Client: The site I have in mind holds a cysteine in a loop, near a tryptophan and a pair of tyrosines. The target is a glutathione peroxidase from Bacteroidota: MKRLITTIFSILIMSSTYSQSFYQLSIQSIENKEIKMSDFKGKYILIVNVASYCGYTSQYADLQKLSEKYANKLVVLAVPCNQFGSQEPKSENEIKTFCEKKFDVSFPMTKKVNVKGNNQHPLYYWLTNKELNKLDDFDVSWNFNKFLISENGELISYFKSGVKPLDNQITDKLK

The starting design is a 63-residue minibinder: QDDQPPDNEEDRQEDLEGLREYAAENLEEGDREDARIIYEYALKHEQNPEIREALEKAIAILQ

Modelled complex:
Amino acid sequence: MKRLITTIFSILIMSSTYSQSFYQLSIQSIENKEIKMSDFKGKYILIVNVASYCGYTSQYADLQKLSEKYANKLVVLAVPCNQFGSQEPKSENEIKTFCEKKFDVSFPMTKKVNVKGNNQHPLYYWLTNKELNKLDDFDVSWNFNKFLISENGELISYFKSGVKPLDNQITDKLK
Amino acid sequence: QDDQPPDNEEDRQEDLEGLREYAAENLEEGDREDARIIYEYALKHEQNPEIREALEKAIAILQ
């Protein structure tokens, strides 16, 4: 009885924590509401770490255009992060106002989180760890790095900052 | 961890060029404070002394 109970308990613990699928992940929105990745099931998701004072910040305009053009197939999710050049010093309220006013952003945005290092958000731990994402190990190298997730929660591609949102490398995967 | 420069020289130059363009766009739109802040970010990582001097002058004008 004791050995059987211990074995079942160990299996259940290992089972419950052994693998975390993409759709079990969540992140807080910039409005302090939970965004569940499972809410986007059936659509592509382009996850982009962003900043307000970056050389790539003008990509917000094309991210909005991409989001509008592919609204039936794609969710753009922007993740504010201050880890690269300290280029996101604004508060969440200021970021939201800035993006809406300057770039007419209407796609979801998260709270400011770490995307790299020992304190990276669990979403980015999944995105950057081959054991979880089943594609490759990645390093978020700068602002406006992009991860494309398939309609069934599989990591498809990683793109560096210089790959623009409307680049064929991205849009060809949405066709 | 915070305040990391781009991984390589090409990315650093692309970010710097983008910052200067972004600042100019903000000036054209009348967003003087943001333009000044953007130029300050460019100055932080700019190594060319002539460009650094131009950035310092632009920042001073926008004070």
């Amino acid at each position: 009885m004791k050995r059987l109970i211990t074995t079942i308990f160990s299996i259940l613990i290992m089972s419950s924590t052994y693998s975390q699928s993409f759709y079990q992940l969540s992140i807080q929105s910039i409005e302090n509401k939970e965004i569940k990745m499972s809410d986007f099931k059936g659509k592509y998701i382009l996850i982009v770490n962003v900043a307000s004072y970056c050389g790539y910040t003008s990509q917000y305009a094309d991210l909005q255009k991409l989001s509008e053009k592919y609204a039936n197939k794609l969710v753009v999710l922007a993740v504010p992060c201050n880890q690269f050049g300290s280029q996101e010093p604004k508060s969440e309220n200021e970021i939201k106002t800035f993006c809406e006013k300057k770039f007419d952003v209407s796609f979801p945005m998260t709270k400011k989180v770490n995307v790299k290092g020992n304190n990276q958000h669990p979403l980015y731990y999944w995105l950057t760890n081959k054991e979880l994402n089943k594609l490759d190990d990645f390093d978020v190298s700068w602002n406006f790095n992009k991860f494309l997730i398939s309609e069934n929660g599989e990591l498809i591609s990683y793109f560096k900052s210089g790959v623009k949102p409307l680049d064929n490398q991205i849009t060809d995967k949405l066709k | 961890q915070d305040d990391q420069p781009p991984d390589n020289e090409e990315d650093r130059q692309e970010d710097l060029e983008g910052l200067r363009e972004y600042a100019a766009e903000n000036l054209e739109e009348g967003d003087r404070e943001d333009a000044r802040i953007i130029y300050e970010y460019a100055l932080k990582h700019e190594q060319n002394p002539e460009i650094r001097e131009a950035l310092e002058k632009a920042i001073a004008i926008l004070q």

Consultant: That cysteine is the target's Cys54. The binder covers the site with two helices and an N-terminal loop. Every structure and effect I describe is computed, and none rests on a binding measurement. Each replacement is in the binder, and each mutant is compared with the incumbent, the best design up to that point.

Client: What does Glu14→Gln/Asp15→Tyr do in the first helix?

Consultant: It is predicted to weaken binding greatly. Gln14 loses the glutamate's hydrogen bond to target Tyr56. Tyr15 spreads over target Cys54, Gly55, Tyr56 and Trp142 and bonds to Gln87, but gives up the aspartate's hydrogen bonds to the Gly55 backbone and Trp142. Either replacement could be responsible.

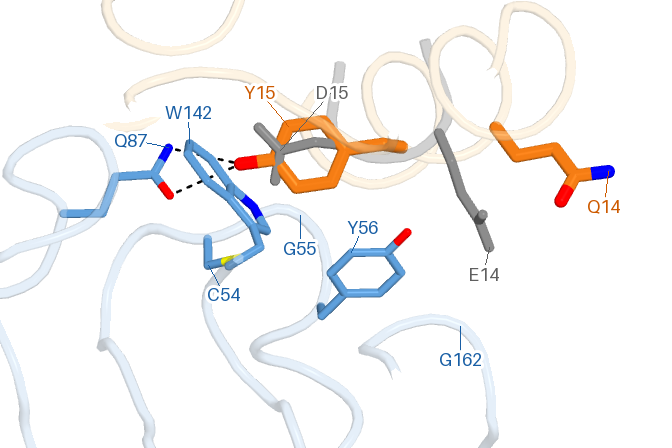
Glu14→Gln/Asp15→Tyr near target Gly55, Tyr56 and Trp142, with old side chains gray, new ones orange and target residues blue. Only one of the repeated predictions is pictured each time, with dashes for its possible hydrogen bonds; the text follows the consensus of the predictions, so the two can differ.

Client: And Tyr41→Phe, in the second helix?

Consultant: It is predicted to be harmless, without improving anything. The ring still lies against target Tyr53, Ser86 and Gln87, and now reaches Pro89. The hydrogen bond to the Ser86 backbone goes, so the hydroxyl seems dispensable.

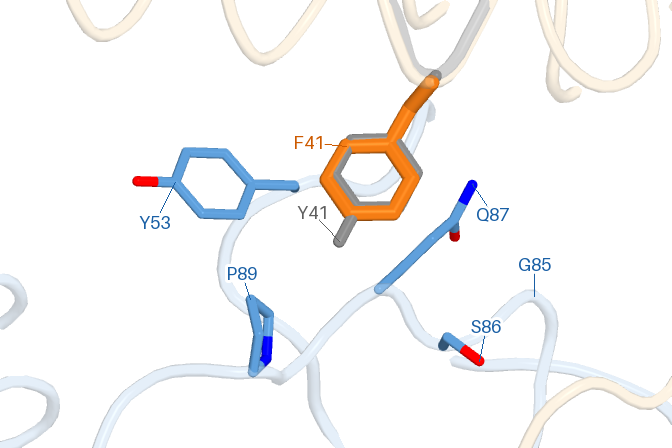
Tyr41→Phe with target Tyr53, Ser86, Gln87 and Pro89.

Client: How about Gln4→Gly/Asp34→Trp?

Consultant: Computed binding drops sharply. In the N-terminal loop, Gly4 loses a backbone hydrogen bond to target Gly85. In the second helix, Trp34 trades a hydrogen bond to target Tyr53 for contact with that ring and Phe98, while binder Ile38 comes off Tyr53. A floppier loop or a crowding indole could each explain it.

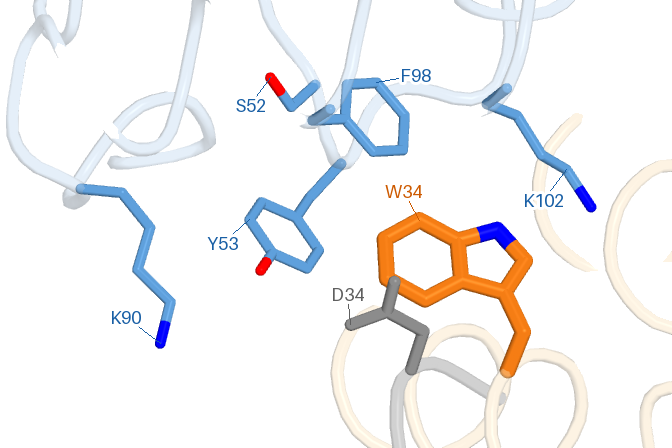
Asp34→Trp with target Tyr53 and Phe98.

Client: What happens with Lys44→Ser?

Consultant: It probably ranks lower. This second-helix lysine only grazes target Gly85 and Ser86, and serine makes no lasting contact, so the contacts explain little.

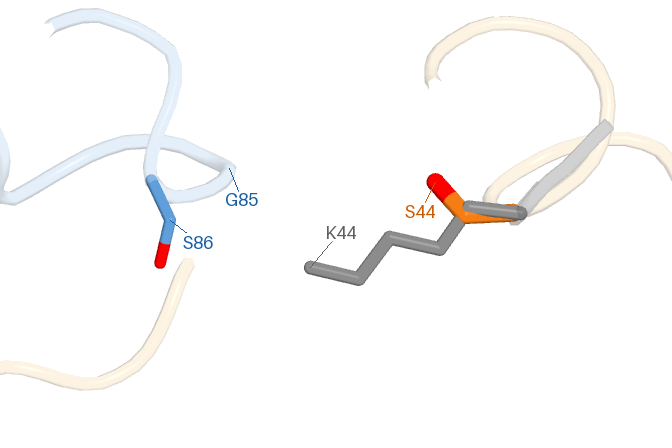
Lys44→Ser with target Gly85 and Ser86.

Client: And next door, His45→Trp?

Consultant: That is predicted to strengthen binding, and it becomes the incumbent. The histidine had no stable hold on the target, whereas tryptophan rests against target Gly85, Gln87 and Trp142. The larger ring presumably fills space that histidine left open. Binder Asp2 also gains a backbone hydrogen bond to Gly85.

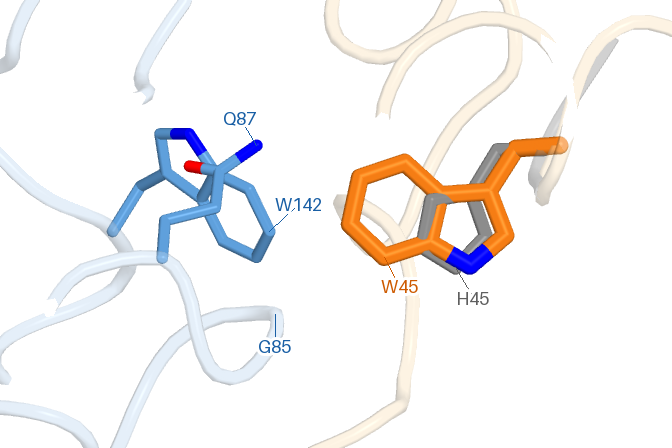
His45→Trp with target Gly85, Gln87 and Trp142.

Client: What does Tyr41→Phe/Lys44→Gln do on that background?

Consultant: It underperforms badly in silico. Phe41 makes the same contacts as it did before, and Gln44 skims target Gly85 just as lysine does. The earlier single replacements cast suspicion on the loss of lysine, but the contacts don't account for so large a fall.

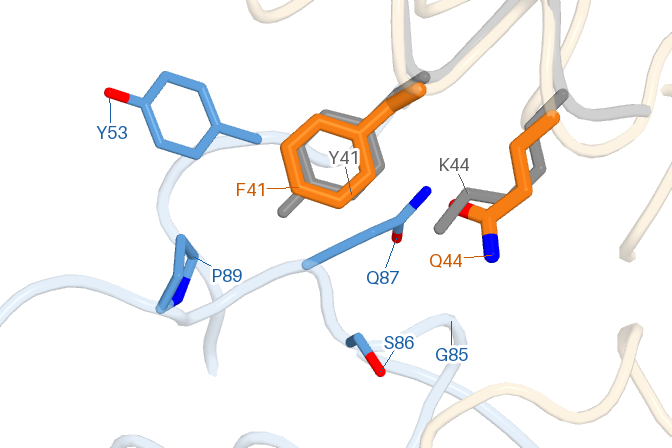
Tyr41→Phe/Lys44→Gln with target Tyr53, Gly85, Ser86 and Gln87.

Client: Back in the first helix, what about Glu25→Ser?

Consultant: Computed binding holds steady. The short serine loses the glutamate's hydrogen bond to target Ser58, which suggests that bond is worth little. The incumbent keeps Glu25.

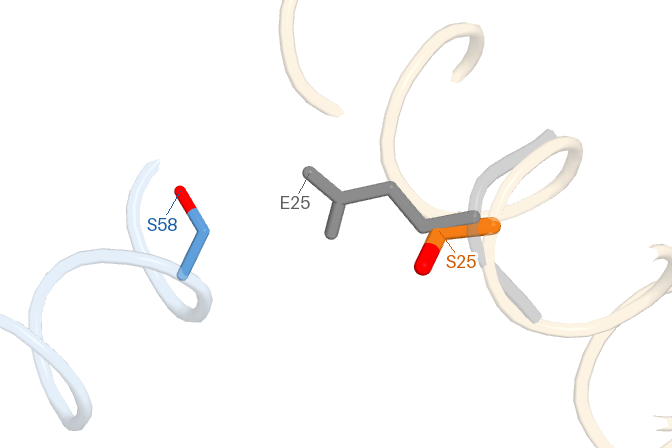
Glu25→Ser with target Ser58.

Client: And Glu14→Met?

Consultant: It ranks about level with the incumbent. Glutamate lies against target Tyr56 and hydrogen-bonds to it, while methionine merely brushes it. Binder Asp15 also loses its bond to target Trp142. Position 14 apparently doesn't need an acid.

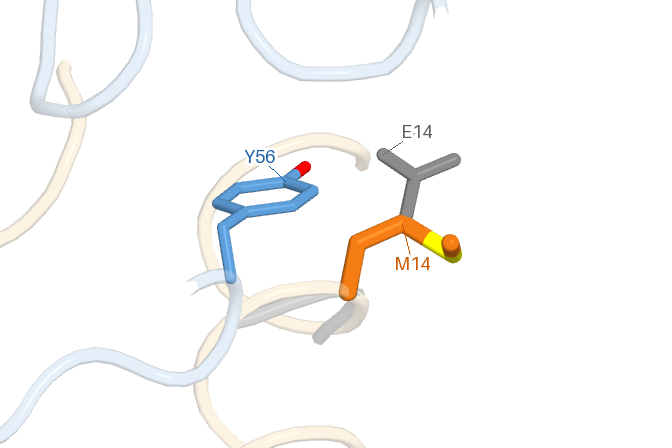
Glu14→Met with target Tyr56.

Client: How does Asp15→Phe/Tyr22→Phe fare?

Consultant: It is predicted to be very harmful. Phe15 covers target Cys54, Gly55, Tyr56 and Trp142, but cannot make the aspartate's hydrogen bonds to Gly55, Gln87 and Trp142. Phe22, also in the first helix, loses a bond to the target's Ser52 backbone and adds contact with Phe98 and Phe103. Both mutants with a ring at 15 fall steeply, hinting that this spot prefers a carboxylate, though each carries a second change.

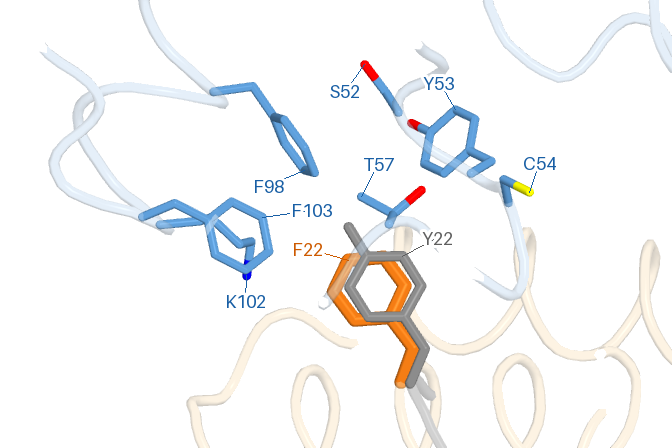
Tyr22→Phe with target Ser52, Thr57, Phe98 and Phe103.

Client: What about Gly18→Asp/Ile38→Asn, one in each helix?

Consultant: It ranks far lower, and the complex is too uncertain for its contacts to be read. In the incumbent, Gly18 sits just within reach of target Gly55, and Ile38 leans on target Tyr53. Aspartate may not fit, or asparagine may spoil a hydrophobic contact.

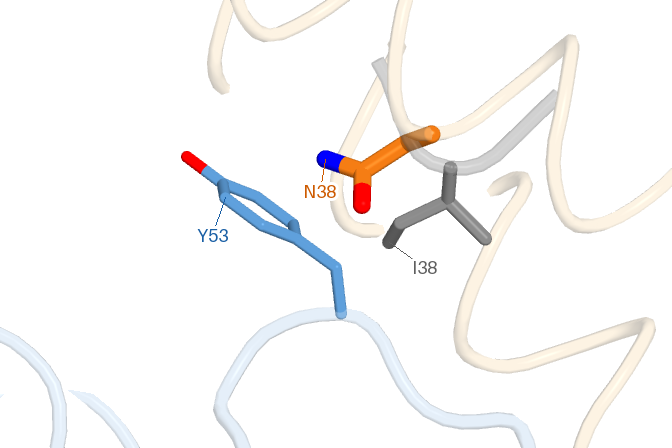
Ile38→Asn with target Tyr53.

Client: And Asn26→Tyr, in the first helix?

Consultant: Computed binding goes down a long way. Asparagine hydrogen-bonds to target Lys102, while tyrosine only lies against it. Binder Asp31 loses its salt bridge to that lysine too, and Asp34 its packing against target Tyr53. The bulky ring likely disrupts the polar cluster around the lysine's charge.

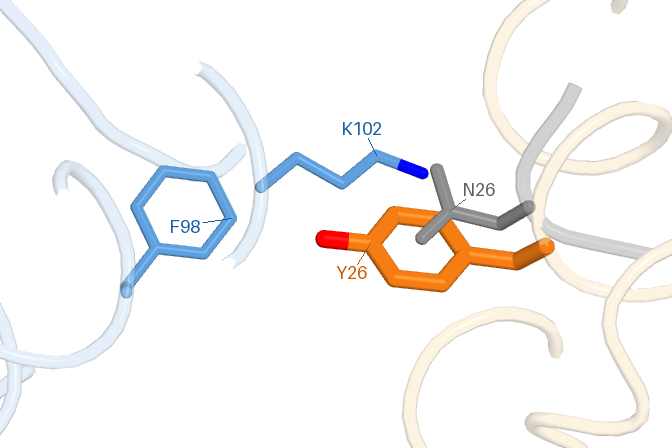
Asn26→Tyr with target Phe98 and Lys102.

Client: What comes of Glu14→Asp/Leu19→Asn?

Consultant: The pair is predicted to weaken binding markedly. Asp14 still touches target Tyr56, without the hydrogen bond. Leu19, in the first helix, covers target Cys54 and Gly55, whereas asparagine bonds to the Gly55 backbone but leaves the cysteine. Since position 14 tolerates methionine, losing the leucine's nonpolar cover is the likelier cause, though that isn't isolated.

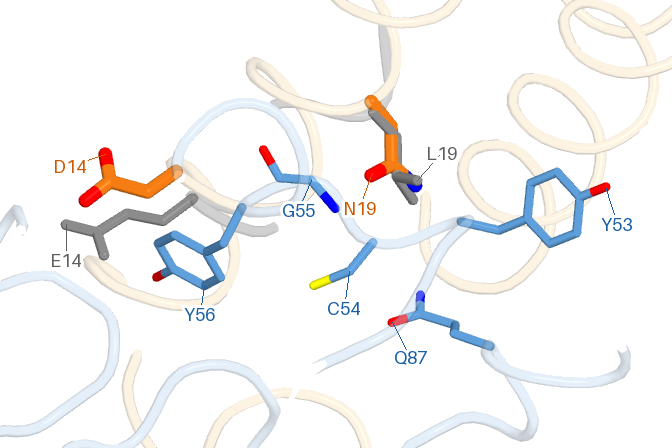
Glu14→Asp/Leu19→Asn with target Cys54, Gly55 and Tyr56.

Client: And Tyr41→Asn?

Consultant: It underperforms in silico. Asparagine finds a hydrogen bond to the target's Tyr53 backbone but abandons the ring's contacts with Tyr53, Ser86 and Gln87. Given that phenylalanine alone is tolerated, the aromatic surface seems to be what counts.

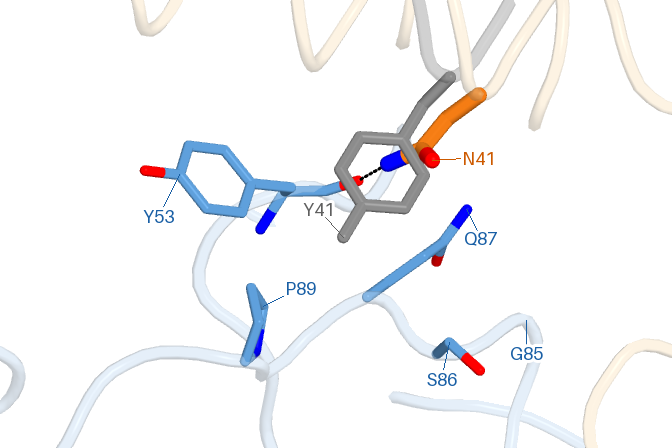
Tyr41→Asn with target Tyr53, Ser86 and Gln87.

Client: How about Asp15→Glu/Tyr41→Phe?

Consultant: It outperforms the incumbent in silico, and both replacements are carried forward. Glu15 keeps the hydrogen bonds to target Gly55, Gln87 and Trp142, and its longer chain also touches Cys54. Phe41 keeps the ring contacts. Elsewhere, binder Asp11 gains a salt bridge to target Lys160, and binder Tyr22 meets target Lys102. Phe41 was neutral in the starting design, so glutamate plausibly supplies the gain, but it never appears alone.

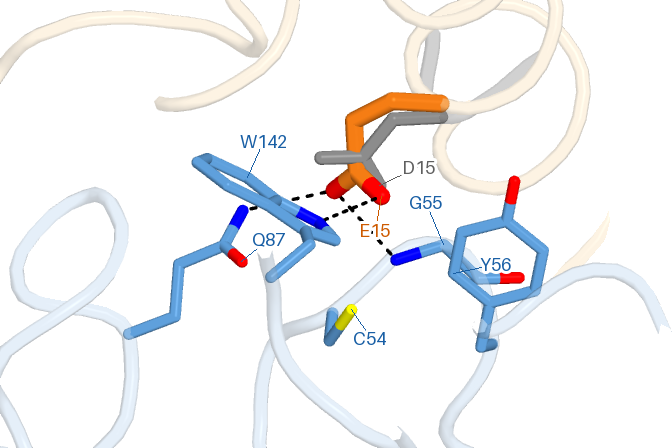
Asp15→Glu with target Cys54, Gly55, Gln87 and Trp142.

Client: What does Asp2→Asn/Tyr22→Phe do?

Consultant: Computed binding is essentially unchanged. Asn2 keeps the loop's backbone bonds to target Gly85 and Ser86 and adds a bond to the Asn82 backbone. Phe22 loses the bond to target Ser52, stays against Thr57 and Lys102, and picks up Phe103. That points further toward position 15 in the Asp15→Phe/Tyr22→Phe mutant.

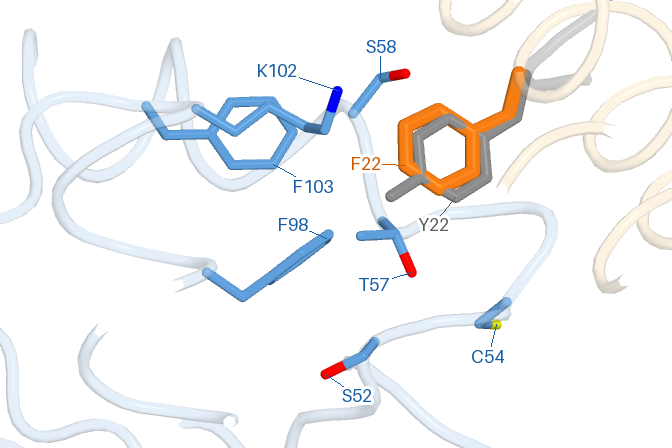
Tyr22→Phe with target Ser52, Thr57, Lys102 and Phe103.

Client: And Asp2→Ser?

Consultant: It is predicted to be neutral, so Asp2 stays. Serine lets go of target Gln83, but the backbone bonds to Gly85 and Ser86 persist. This position seems to work through its main chain.

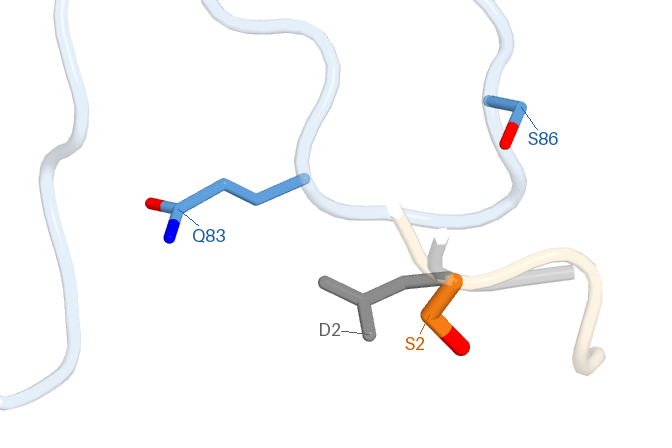
Asp2→Ser with target Gln83 and Ser86.

Client: What about Tyr22→Met/Trp45→His?

Consultant: That ranks much lower. Met22 touches target Tyr53 and Thr57 but loses Ser52 and Lys102. His45 keeps contact with target Trp142 while losing Gly85 and Gln87. Undoing the helpful tryptophan likely costs something, and methionine's share can't be separated out.

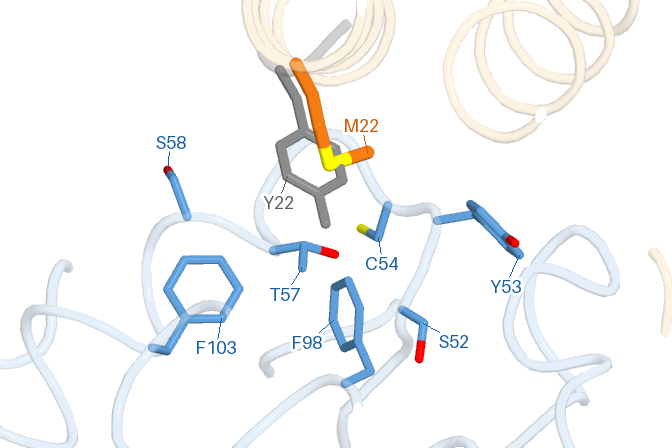
Tyr22→Met with target Ser52, Tyr53 and Thr57.

Client: And Tyr22→Trp?

Consultant: It ranks much the same, so tyrosine stays. Tryptophan also hydrogen-bonds to the target's Ser52 backbone and lies against Thr57, exchanging Lys102 for Phe98 and Phe103. There appears to be room for different aromatic rings here.

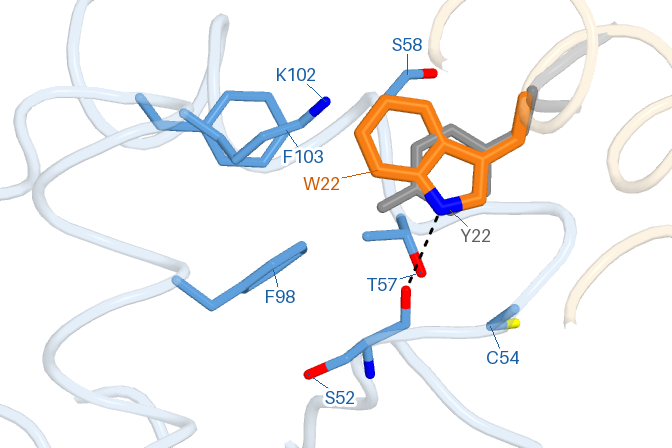
Tyr22→Trp with target Ser52, Thr57, Phe98 and Phe103.

Client: How does Glu15→Pro/Glu29→Gln do?

Consultant: It is predicted to be severely harmful. Pro15 touches only target Tyr56, losing the glutamate's whole hydrogen-bond network, and proline may also distort the first helix. Further along it, uncharged Gln29 loses the salt bridge to target Lys102. Both could contribute.

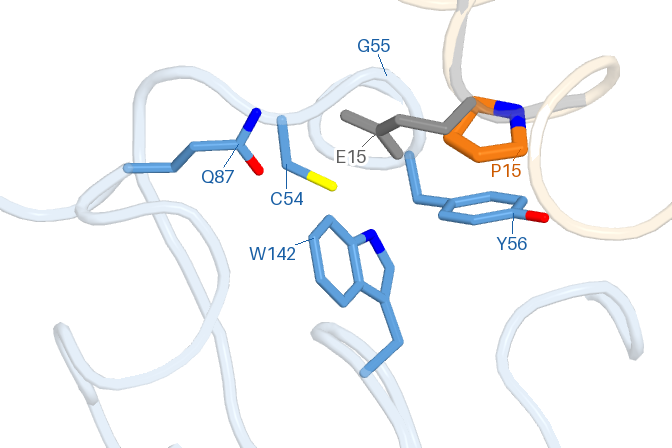
Glu15→Pro with target Gly55, Tyr56, Gln87 and Trp142.

Client: Which design comes out best overall?

Consultant: The one carrying Asp15→Glu/Tyr41→Phe/His45→Trp, which ranks far higher than the start and has a confidently predicted interface: QDDQPPDNEEDRQEELEGLREYAAENLEEGDREDARIIYEFALKWEQNPEIREALEKAIAILQ

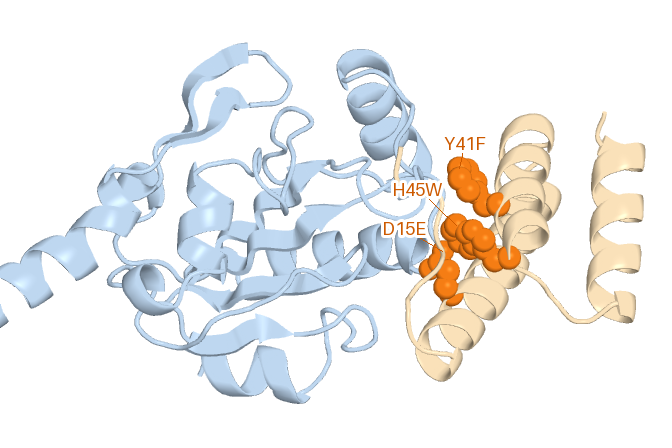
The final complex, with the target pale blue, the binder pale orange and side chains that differ from the start as orange spheres.

Client: So what does this target want from a binder?

Consultant: The predictions favor a carboxylate at binder position 15, glutamate in the best design, bonding to target Gly55, Gln87 and Trp142. Around it they favor tryptophan at 45 against Trp142, leucine at 19 over Cys54, and aromatic rings at 22 and 41. Binder Asp34, Ile37 and Ile38 meet target Tyr53, while binder Asn26, Glu29 and Asp31 give target Lys102 polar and acidic partners. Positions 2, 14 and 25 accept some variation.

They disfavor tyrosine at 26, asparagine at 41 and probably losing Lys44. On the weaker evidence of paired replacements, they also argue against aromatic rings or proline at 15, polar residues at 19 and 38, glycine at 4, and larger side chains at 18 and 34. Added bulk seems to pay where it fills open space, and to cost where it displaces a polar network.